The target is a protein from Bacilli that contains a phosphoribulokinase/uridine kinase domain, and the sequence used may cover only one domain. The site addressed is formed largely by helices and loops and mixes aromatic, aliphatic and charged side chains. The binder is a nanobody (VHH) of 116 residues, numbered sequentially along its chain. All structures and changes in binding described here are predictions, not measurements.

Target sequence: MINKTTDKTFLLGIDGCGGAGKSTLAQAFKEVDANNVTVIHMDDFYKPSILREPEKKEEIGGNWDCERVKKQILLPLSKNQSTKYQRYDWNRDELAEWHDVPAGGLVVIEGCYSLINNLNEFYDYKIWVDTPRDLRLSRGIERDGEGNRHLWEDLWMPAEEQYIREQQPLKTVDLRVDGTGKESDIKNLELTFL

Starting binder sequence: EVKLVESGGGLVQPGGSLRLSCAASGSFSSFQAEGWYRQTPGKQRDLVADIINAVLINYGDSVKGRFTISRDNTKNTVYLQMNSLKPEDTAVYYCYGVLGGRGIYWGQGTQVTVSS

The predicted pose of the binder on its target:
Amino acid sequence: MINKTTDKTFLLGIDGCGGAGKSTLAQAFKEVDANNVTVIHMDDFYKPSILREPEKKEEIGGNWDCERVKKQILLPLSKNQSTKYQRYDWNRDELAEWHDVPAGGLVVIEGCYSLINNLNEFYDYKIWVDTPRDLRLSRGIERDGEGNRHLWEDLWMPAEEQYIREQQPLKTVDLRVDGTGKESDIKNLELTFL
Amino acid sequence: EVKLVESGGGLVQPGGSLRLSCAASGSFSSFQAEGWYRQTPGKQRDLVADIINAVLINYGDSVKGRFTISRDNTKNTVYLQMNSLKPEDTAVYYCYGVLGGRGIYWGQGTQVTVSS
Repeated sequence: MINKTTDKTFLLGIDGCGGAGKSTLAQAFKEVDANNVTVIHMDDFYKPSILREPEKKEEIGGNWDCERVKKQILLPLSKNQSTKYQRYDWNRDELAEWHDVPAGGLVVIEGCYSLINNLNEFYDYKIWVDTPRDLRLSRGIERDGEGNRHLWEDLWMPAEEQYIREQQPLKTVDLRVDGTGKESDIKNLELTFL
Repeated sequence: EVKLVESGGGLVQPGGSLRLSCAASGSFSSFQAEGWYRQTPGKQRDLVADIINAVLINYGDSVKGRFTISRDNTKNTVYLQMNSLKPEDTAVYYCYGVLGGRGIYWGQGTQVTVSS
């Protein structure tokens, strides 16, 4: 059970490169007290392709709708107001159904770019999941298949490296967590943190 | 909804040429990556050629120098010009595109058969 001593929603950001183990960490928080923890995935906040501006294609995190994350999630919850958000549907390339997010308790926003400059100031606590590049790549290929290695190496990982280099989110985090699969440290963190 | 439709496959003799087309339809801006894979029965799909971020072109080792990928932005179509075709190029050719994240869109495939 997550202890709440105030009438406040606690906002936790979990960032890291693709394949780092962010979802595993977010799930660990939810398993502490499922009734008081909401996990929100950054991948639900992609922009439909028709809304993307070609001249901003090189913008860091530009395919993610940071304004929608801010408007639908971070702003209302920072004021302890229940909200709802619209999920991006990857198969249809469209916004789809709405999900309710109750105020109070812990709300975890997890995914690459969750600590991007536009969103960084909203979080009460910020975590970066560290995992070596080779392990992240092998995890991605295991999920997506060997034929997609070049998408990881030439498209997705370089974009993440540019993000880290230019915005330096690691200098803003309160904690760095080892994502190589040693989950006992995650459970100790949950007890200390909450 | 985004759909990818391949055309231009068929039967050709060794040393011949074919040009495949992949037309994208629906609410479409641009792909972050787009191109072609191929698959022979019982094997995984192999990269043939693609264009990443409209700049980086990749070719599979076995087709480099013989195949050329290109794009017509006005028609939302990517092409694969296949020259000097060999029997080992016989496969189902799939168009693909990445609009964002790690979601990959696939066409239904077009058969290319190279035989005498």

In the starting model, CDR1 lies against the target's Ser49, Ile50 and Lys57, while CDR2 and the neighbouring framework cover the stretch from Gly147 to Leu155. CDR3 reaches the target's Tyr46, Trp90, Trp152 and Trp156. Each variant is built on, and compared with, the best design so far, called the incumbent. The incumbent's finer contacts can differ from one comparison to the next.

F28Y+G100S is predicted to weaken binding. In the starting design, Phe28 of CDR1 only grazes the target's Ser49, and Gly100 of CDR3 lies loosely beside its Tyr46, Arg52 and Trp90. The variant yields no reliable bound structure, so its contacts cannot be read. Replacing glycine may restrict the loop, but the effect cannot be assigned to either edit.

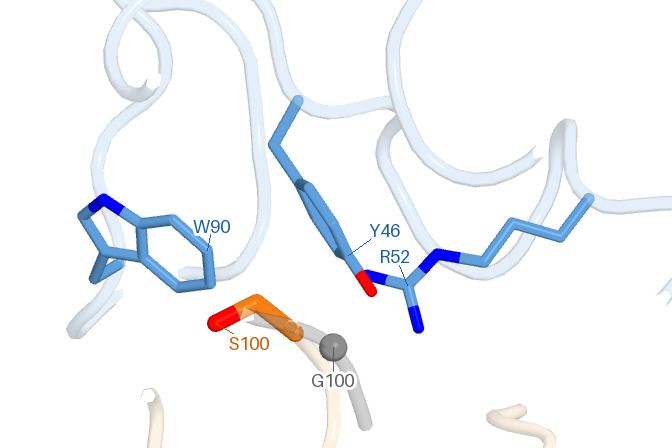
G100S beside the target's Tyr46, Arg52 and Trp90, with the old residue in gray, the new one in orange and target residues in blue. Here and below, any dashes link polar atoms that lie close in one sampled model; a bond that most other predictions lack is treated as absent in the text.

With S30R+I104T, predicted binding to the target gets worse. Ser30 of CDR1 hydrogen bonds to the target's Lys57, and Ile104 of CDR3 rests on its Leu151. Arginine could bring a positive charge near that lysine, and threonine offers the leucine less hydrophobic surface. Both explanations are tentative, because this complex cannot be modelled with confidence either.

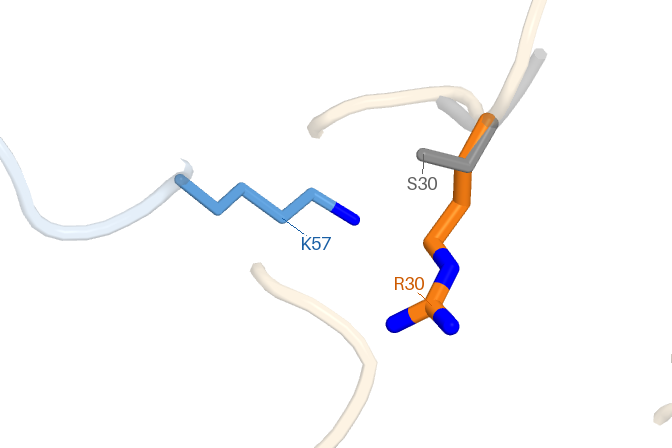
S30R near the target's Lys57, with the variant superimposed on the earlier design's pose.

The expected effect of S27D+Y96W is to reduce binding. Ser27 of CDR1 touches the target's Ile50 and makes a backbone hydrogen bond to its Ser49, while Tyr96 of CDR3 lies against its Leu151. A charge beside isoleucine or a bulkier ring beside leucine might be unfavourable, but the variant's placement is too uncertain to tell. The starting design remains the incumbent.

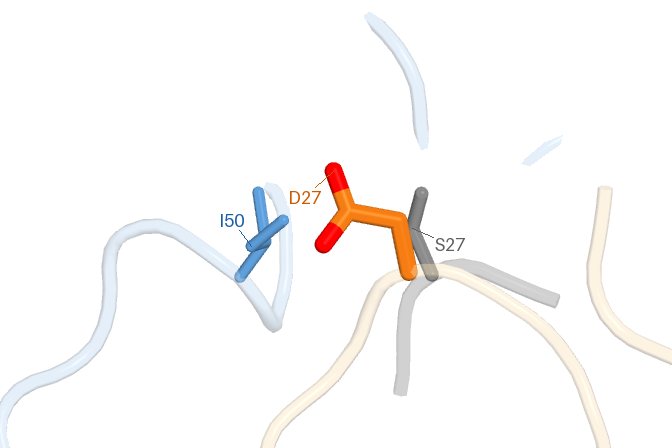
S27D near the target's Ile50, with the variant overlaid on the earlier design's pose.

The G103Y variant is predicted to engage the target more strongly than the incumbent does. Gly103 of CDR3 makes only glancing contact with the target's Trp90, whereas tyrosine packs against that residue and hydrogen bonds to the adjacent Asn91. An aromatic ring bearing a hydroxyl seems well matched to a tryptophan with a polar neighbour. Although the binder's Ser27 loses its bond to Ser49 and its Arg102 approaches the like-charged Lys22, the edit is carried forward.

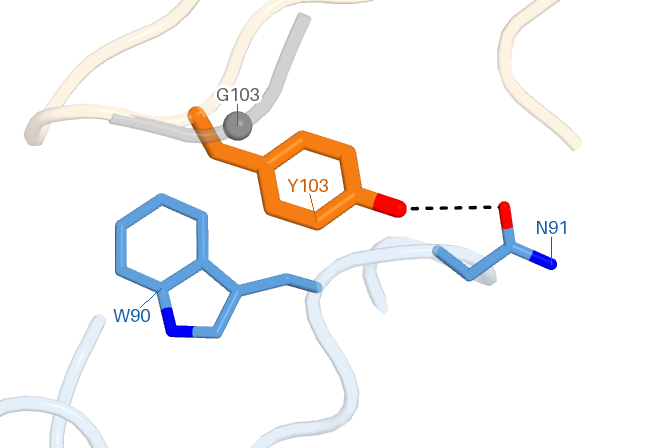
G103Y with the target's Trp90 and Asn91.

According to the prediction, S30L makes the binder better at holding the target. In the current incumbent, Ser30 no longer has a stable partner, while leucine settles against the target's Ser49, Arg52 and Pro54. The proline ring and the aliphatic stem of arginine offer plausible surfaces for a nonpolar side chain. The backbones of the binder's Ser29 and Phe31 also gain hydrogen bonds to the target's Lys57, suggesting that CDR1 as a whole is better seated. Leu30 is retained.

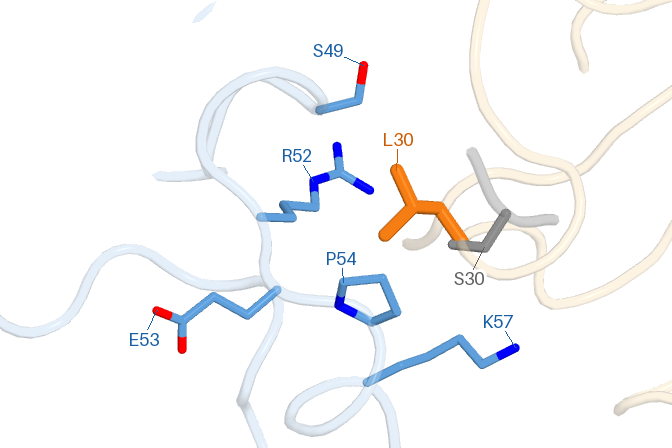
S30L among the target's Ser49, Arg52, Glu53, Pro54 and Lys57.

When Y103R is introduced into the incumbent, predicted binding declines. Like the tyrosine it replaces, arginine contacts the target's Trp90 and Asn91, packing on the former and hydrogen bonding to the latter. Such similar contacts do not explain the difference, although a flexible, charged chain may cover tryptophan less effectively than a rigid ring. Tyr103 stays.

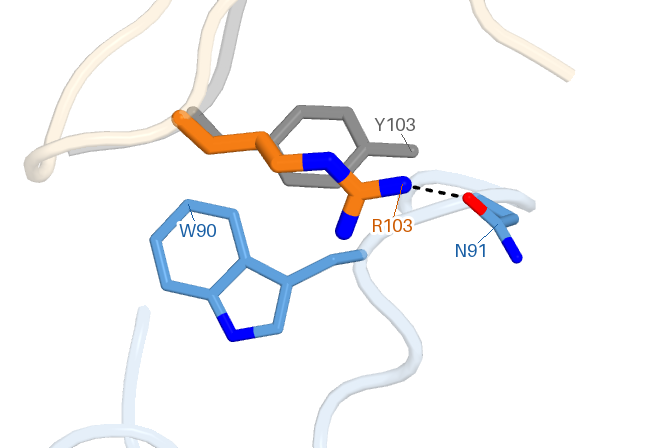
Y103R with the target's Trp90 and Asn91.

L30D+F31Y has essentially no effect on predicted binding. Aspartate keeps leucine's contact with the target's Ser49 but gives up Arg52 and Pro54, and Tyr31 only brushes Lys57, to which the Phe31 backbone was bonded. Elsewhere, the binder's Val2 gains a main-chain hydrogen bond with the target's Asn91. That gain, or an acid's attraction to the nearby basic residues, may offset the losses. The incumbent is unchanged.

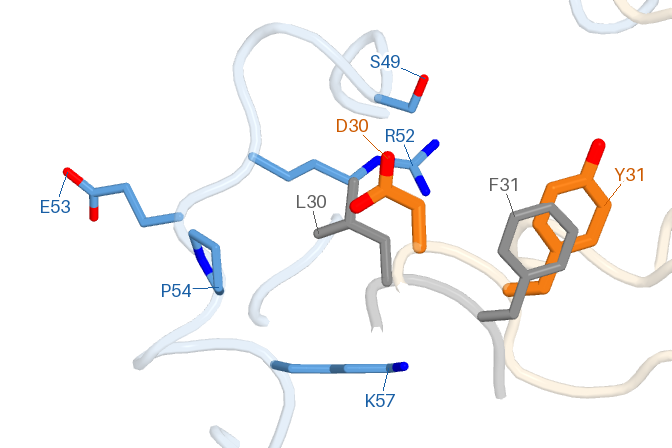
L30D+F31Y near the target's Ser49, Arg52, Glu53, Pro54 and Lys57.

With A54E+Y96Q, predicted binding to the target gets better. Ala54 of CDR2 has no consistent contact, but glutamate forms a salt bridge with the target's Lys57. At position 96, glutamine exchanges tyrosine's packing on the target's Leu151 for a hydrogen bond to its Asn148. The binder's Val98 shifts from Leu155 onto Leu151, so that leucine remains covered. Each new side chain finds a complementary polar partner, though their contributions cannot be separated, and both are carried forward.

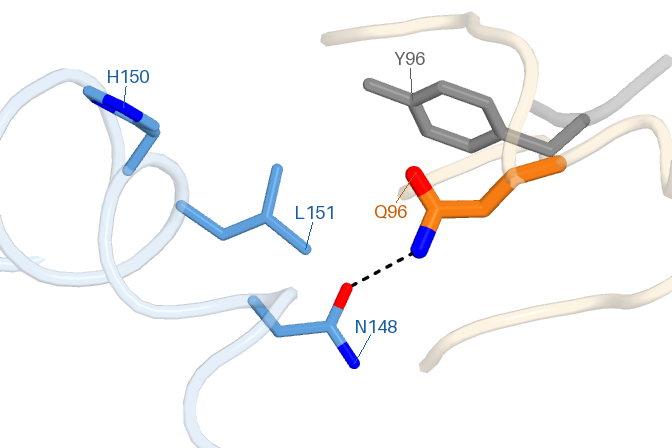
Y96Q beside the target's Asn148, His150 and Leu151.

The expected effect of L30G+Q96Y is to reduce binding sharply. Glycine loses leucine's contact with the target's Ser49 and scarcely reaches Arg52, while the binder's Ser29 and Phe31 lose their backbone bonds to Lys57. The restored Tyr96 returns to the target's Leu151 at the expense of the bond to Asn148. A looser CDR1 and the missing polar contact may both contribute, and the pair is discarded.

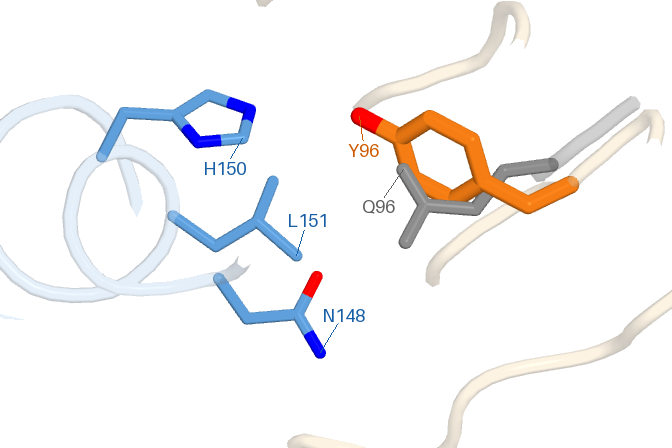
Q96Y beside the target's Asn148, His150 and Leu151.

The V98I variant is predicted to engage the target far less strongly than the incumbent does. Val98 of CDR3 nestles against the target's Leu151 and Trp156. Isoleucine adds just one methylene group, yet no dependable bound arrangement emerges. This suggests a tightly fitted position with little spare room, although no clash can be demonstrated. Valine is kept.

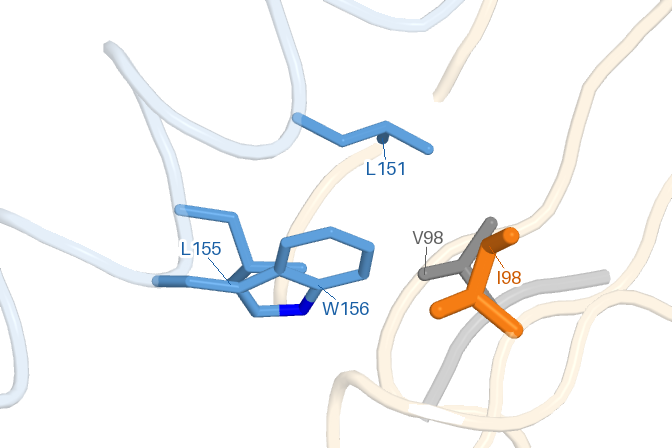
V98I near the target's Leu151, Leu155 and Trp156.

According to the prediction, L56K+N58H makes the binder better at holding the target. Leu56 of CDR2 lies against the target's Asp154 without complementing its charge; lysine preserves the contact and adds a salt bridge. Histidine at position 58 keeps asparagine's packing on the target's His150 and also reaches Asp154, to which it hydrogen bonds. Surrounding this carboxylate with a positive charge and a donor probably accounts for the gain, which belongs to the pair. Both edits enter the incumbent.

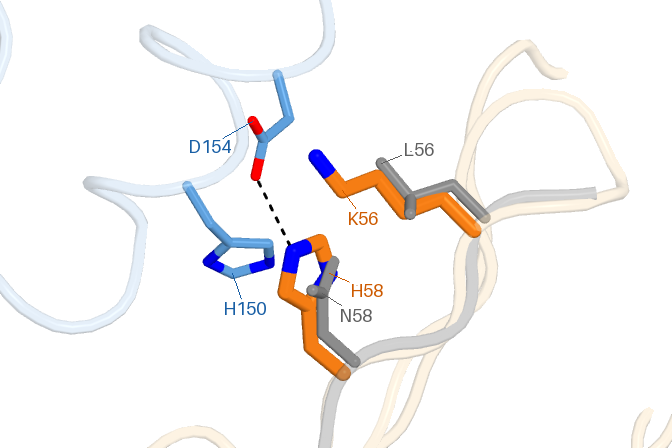
L56K+N58H with the target's His150 and Asp154.

When I52A+L99N is introduced into the incumbent, predicted binding declines. Ile52 of CDR2 spans the target's His150, Asp154 and Leu155, of which alanine reaches only the last. Leu99 of CDR3 lies against the target's Tyr46 and Trp90, with a backbone bond to Trp156. Asparagine retains only the Trp90 contact and hydrogen bonds instead to the target's Arg52 and Tyr88. These new bonds apparently fail to repay the lost packing, and neither edit is kept.

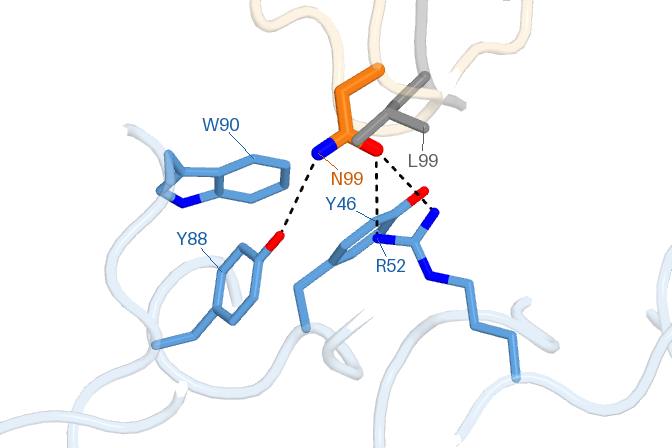
L99N among the target's Tyr46, Arg52, Tyr88 and Trp90.

N53D is predicted to weaken binding greatly. Asn53 of CDR2 is at the margin of the target's Glu58 and Leu155, and aspartate remains only faintly in touch with Leu155. These slight contacts hardly explain so large a loss, but repulsion from Glu58 is a reasonable inference. The binder's Ser29 and Gln32 also lose contacts with the target's Lys57, which suggests a wider disturbance. Asn53 is retained.

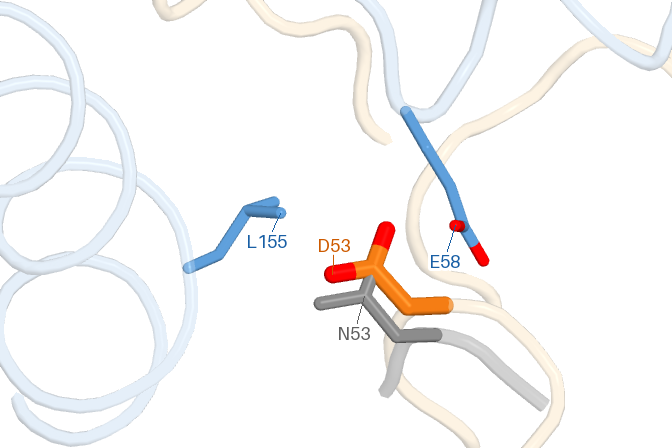
N53D near the target's Glu58 and Leu155.

With L30G+Y103T, predicted binding to the target gets much worse. Glycine replaces leucine's packing on the target's Arg52 and Pro54 with a backbone hydrogen bond to Arg52. Threonine still touches the target's Trp90 but lacks tyrosine's bond to Asn91. Both variants containing Gly30 fare much worse, consistent with a need for a side chain here, although each carries a second edit. The incumbent stands.

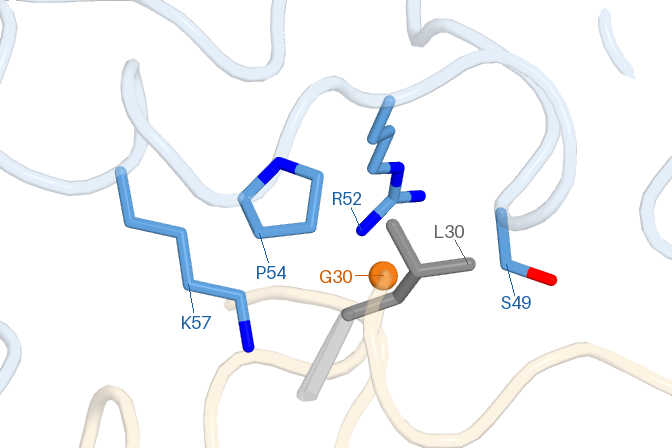
L30G near the target's Ser49, Arg52, Pro54 and Lys57.

The expected effect of L99Y is to reduce binding. Tyrosine loses leucine's packing on the target's Tyr46 and Trp90, and its backbone bonds to the target's Arg52 instead of Trp156. The binder's Leu30, Phe31 and Gln32 lose contacts as well. Taken with the Asn99 variant, this suggests that a compact aliphatic side chain fits between these aromatic residues better than a larger or more polar one. Leu99 stays.

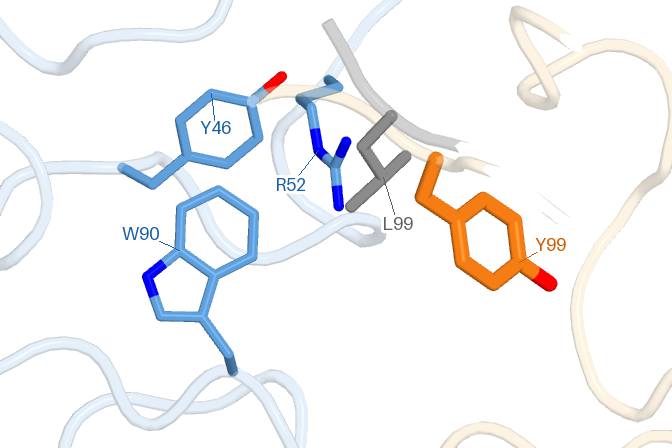
L99Y near the target's Tyr46, Arg52 and Trp90.

The best design overall carries S30L+A54E+L56K+N58H+Y96Q+G103Y. It is predicted to bind far better than the starting design, and its interface is modelled with confidence.

Final binder sequence: EVKLVESGGGLVQPGGSLRLSCAASGSFSLFQAEGWYRQTPGKQRDLVADIINEVKIHYGDSVKGRFTISRDNTKNTVYLQMNSLKPEDTAVYYCQGVLGGRYIYWGQGTQVTVSS

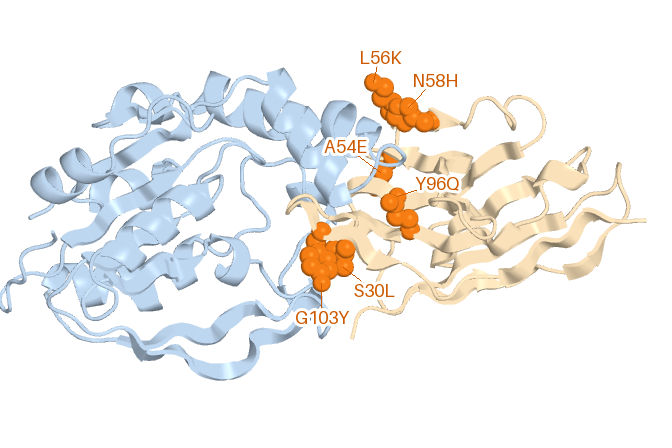
The whole final complex, with the target in pale blue, the binder in pale orange and the side chains that differ from the start as orange spheres.

The predictions favour a binder with closely fitted hydrophobic side chains: Val98 against the target's Leu151 and Trp156, Leu99 against its Tyr46 and Trp90, and Ile52 across its His150, Asp154 and Leu155. Single edits support tyrosine at position 103, beside the target's Trp90 and Asn91, and leucine at position 30, against its Arg52 and Pro54, although aspartate is tolerated there in company with Tyr31. Around these contacts, the models favour complementary polar groups, each tested only in combination: Glu54 for the target's Lys57, Gln96 for its Asn148, and Lys56 with His58 for its Asp154. The binder's Tyr37, Asp50 and Arg102 remain unedited and keep their bonds to the target's Asn148, His150 and Glu160, respectively. The predictions argue against extra bulk at binder positions 98 and 99, arginine in place of Tyr103, an acid at position 53 and, less conclusively, glycine at position 30.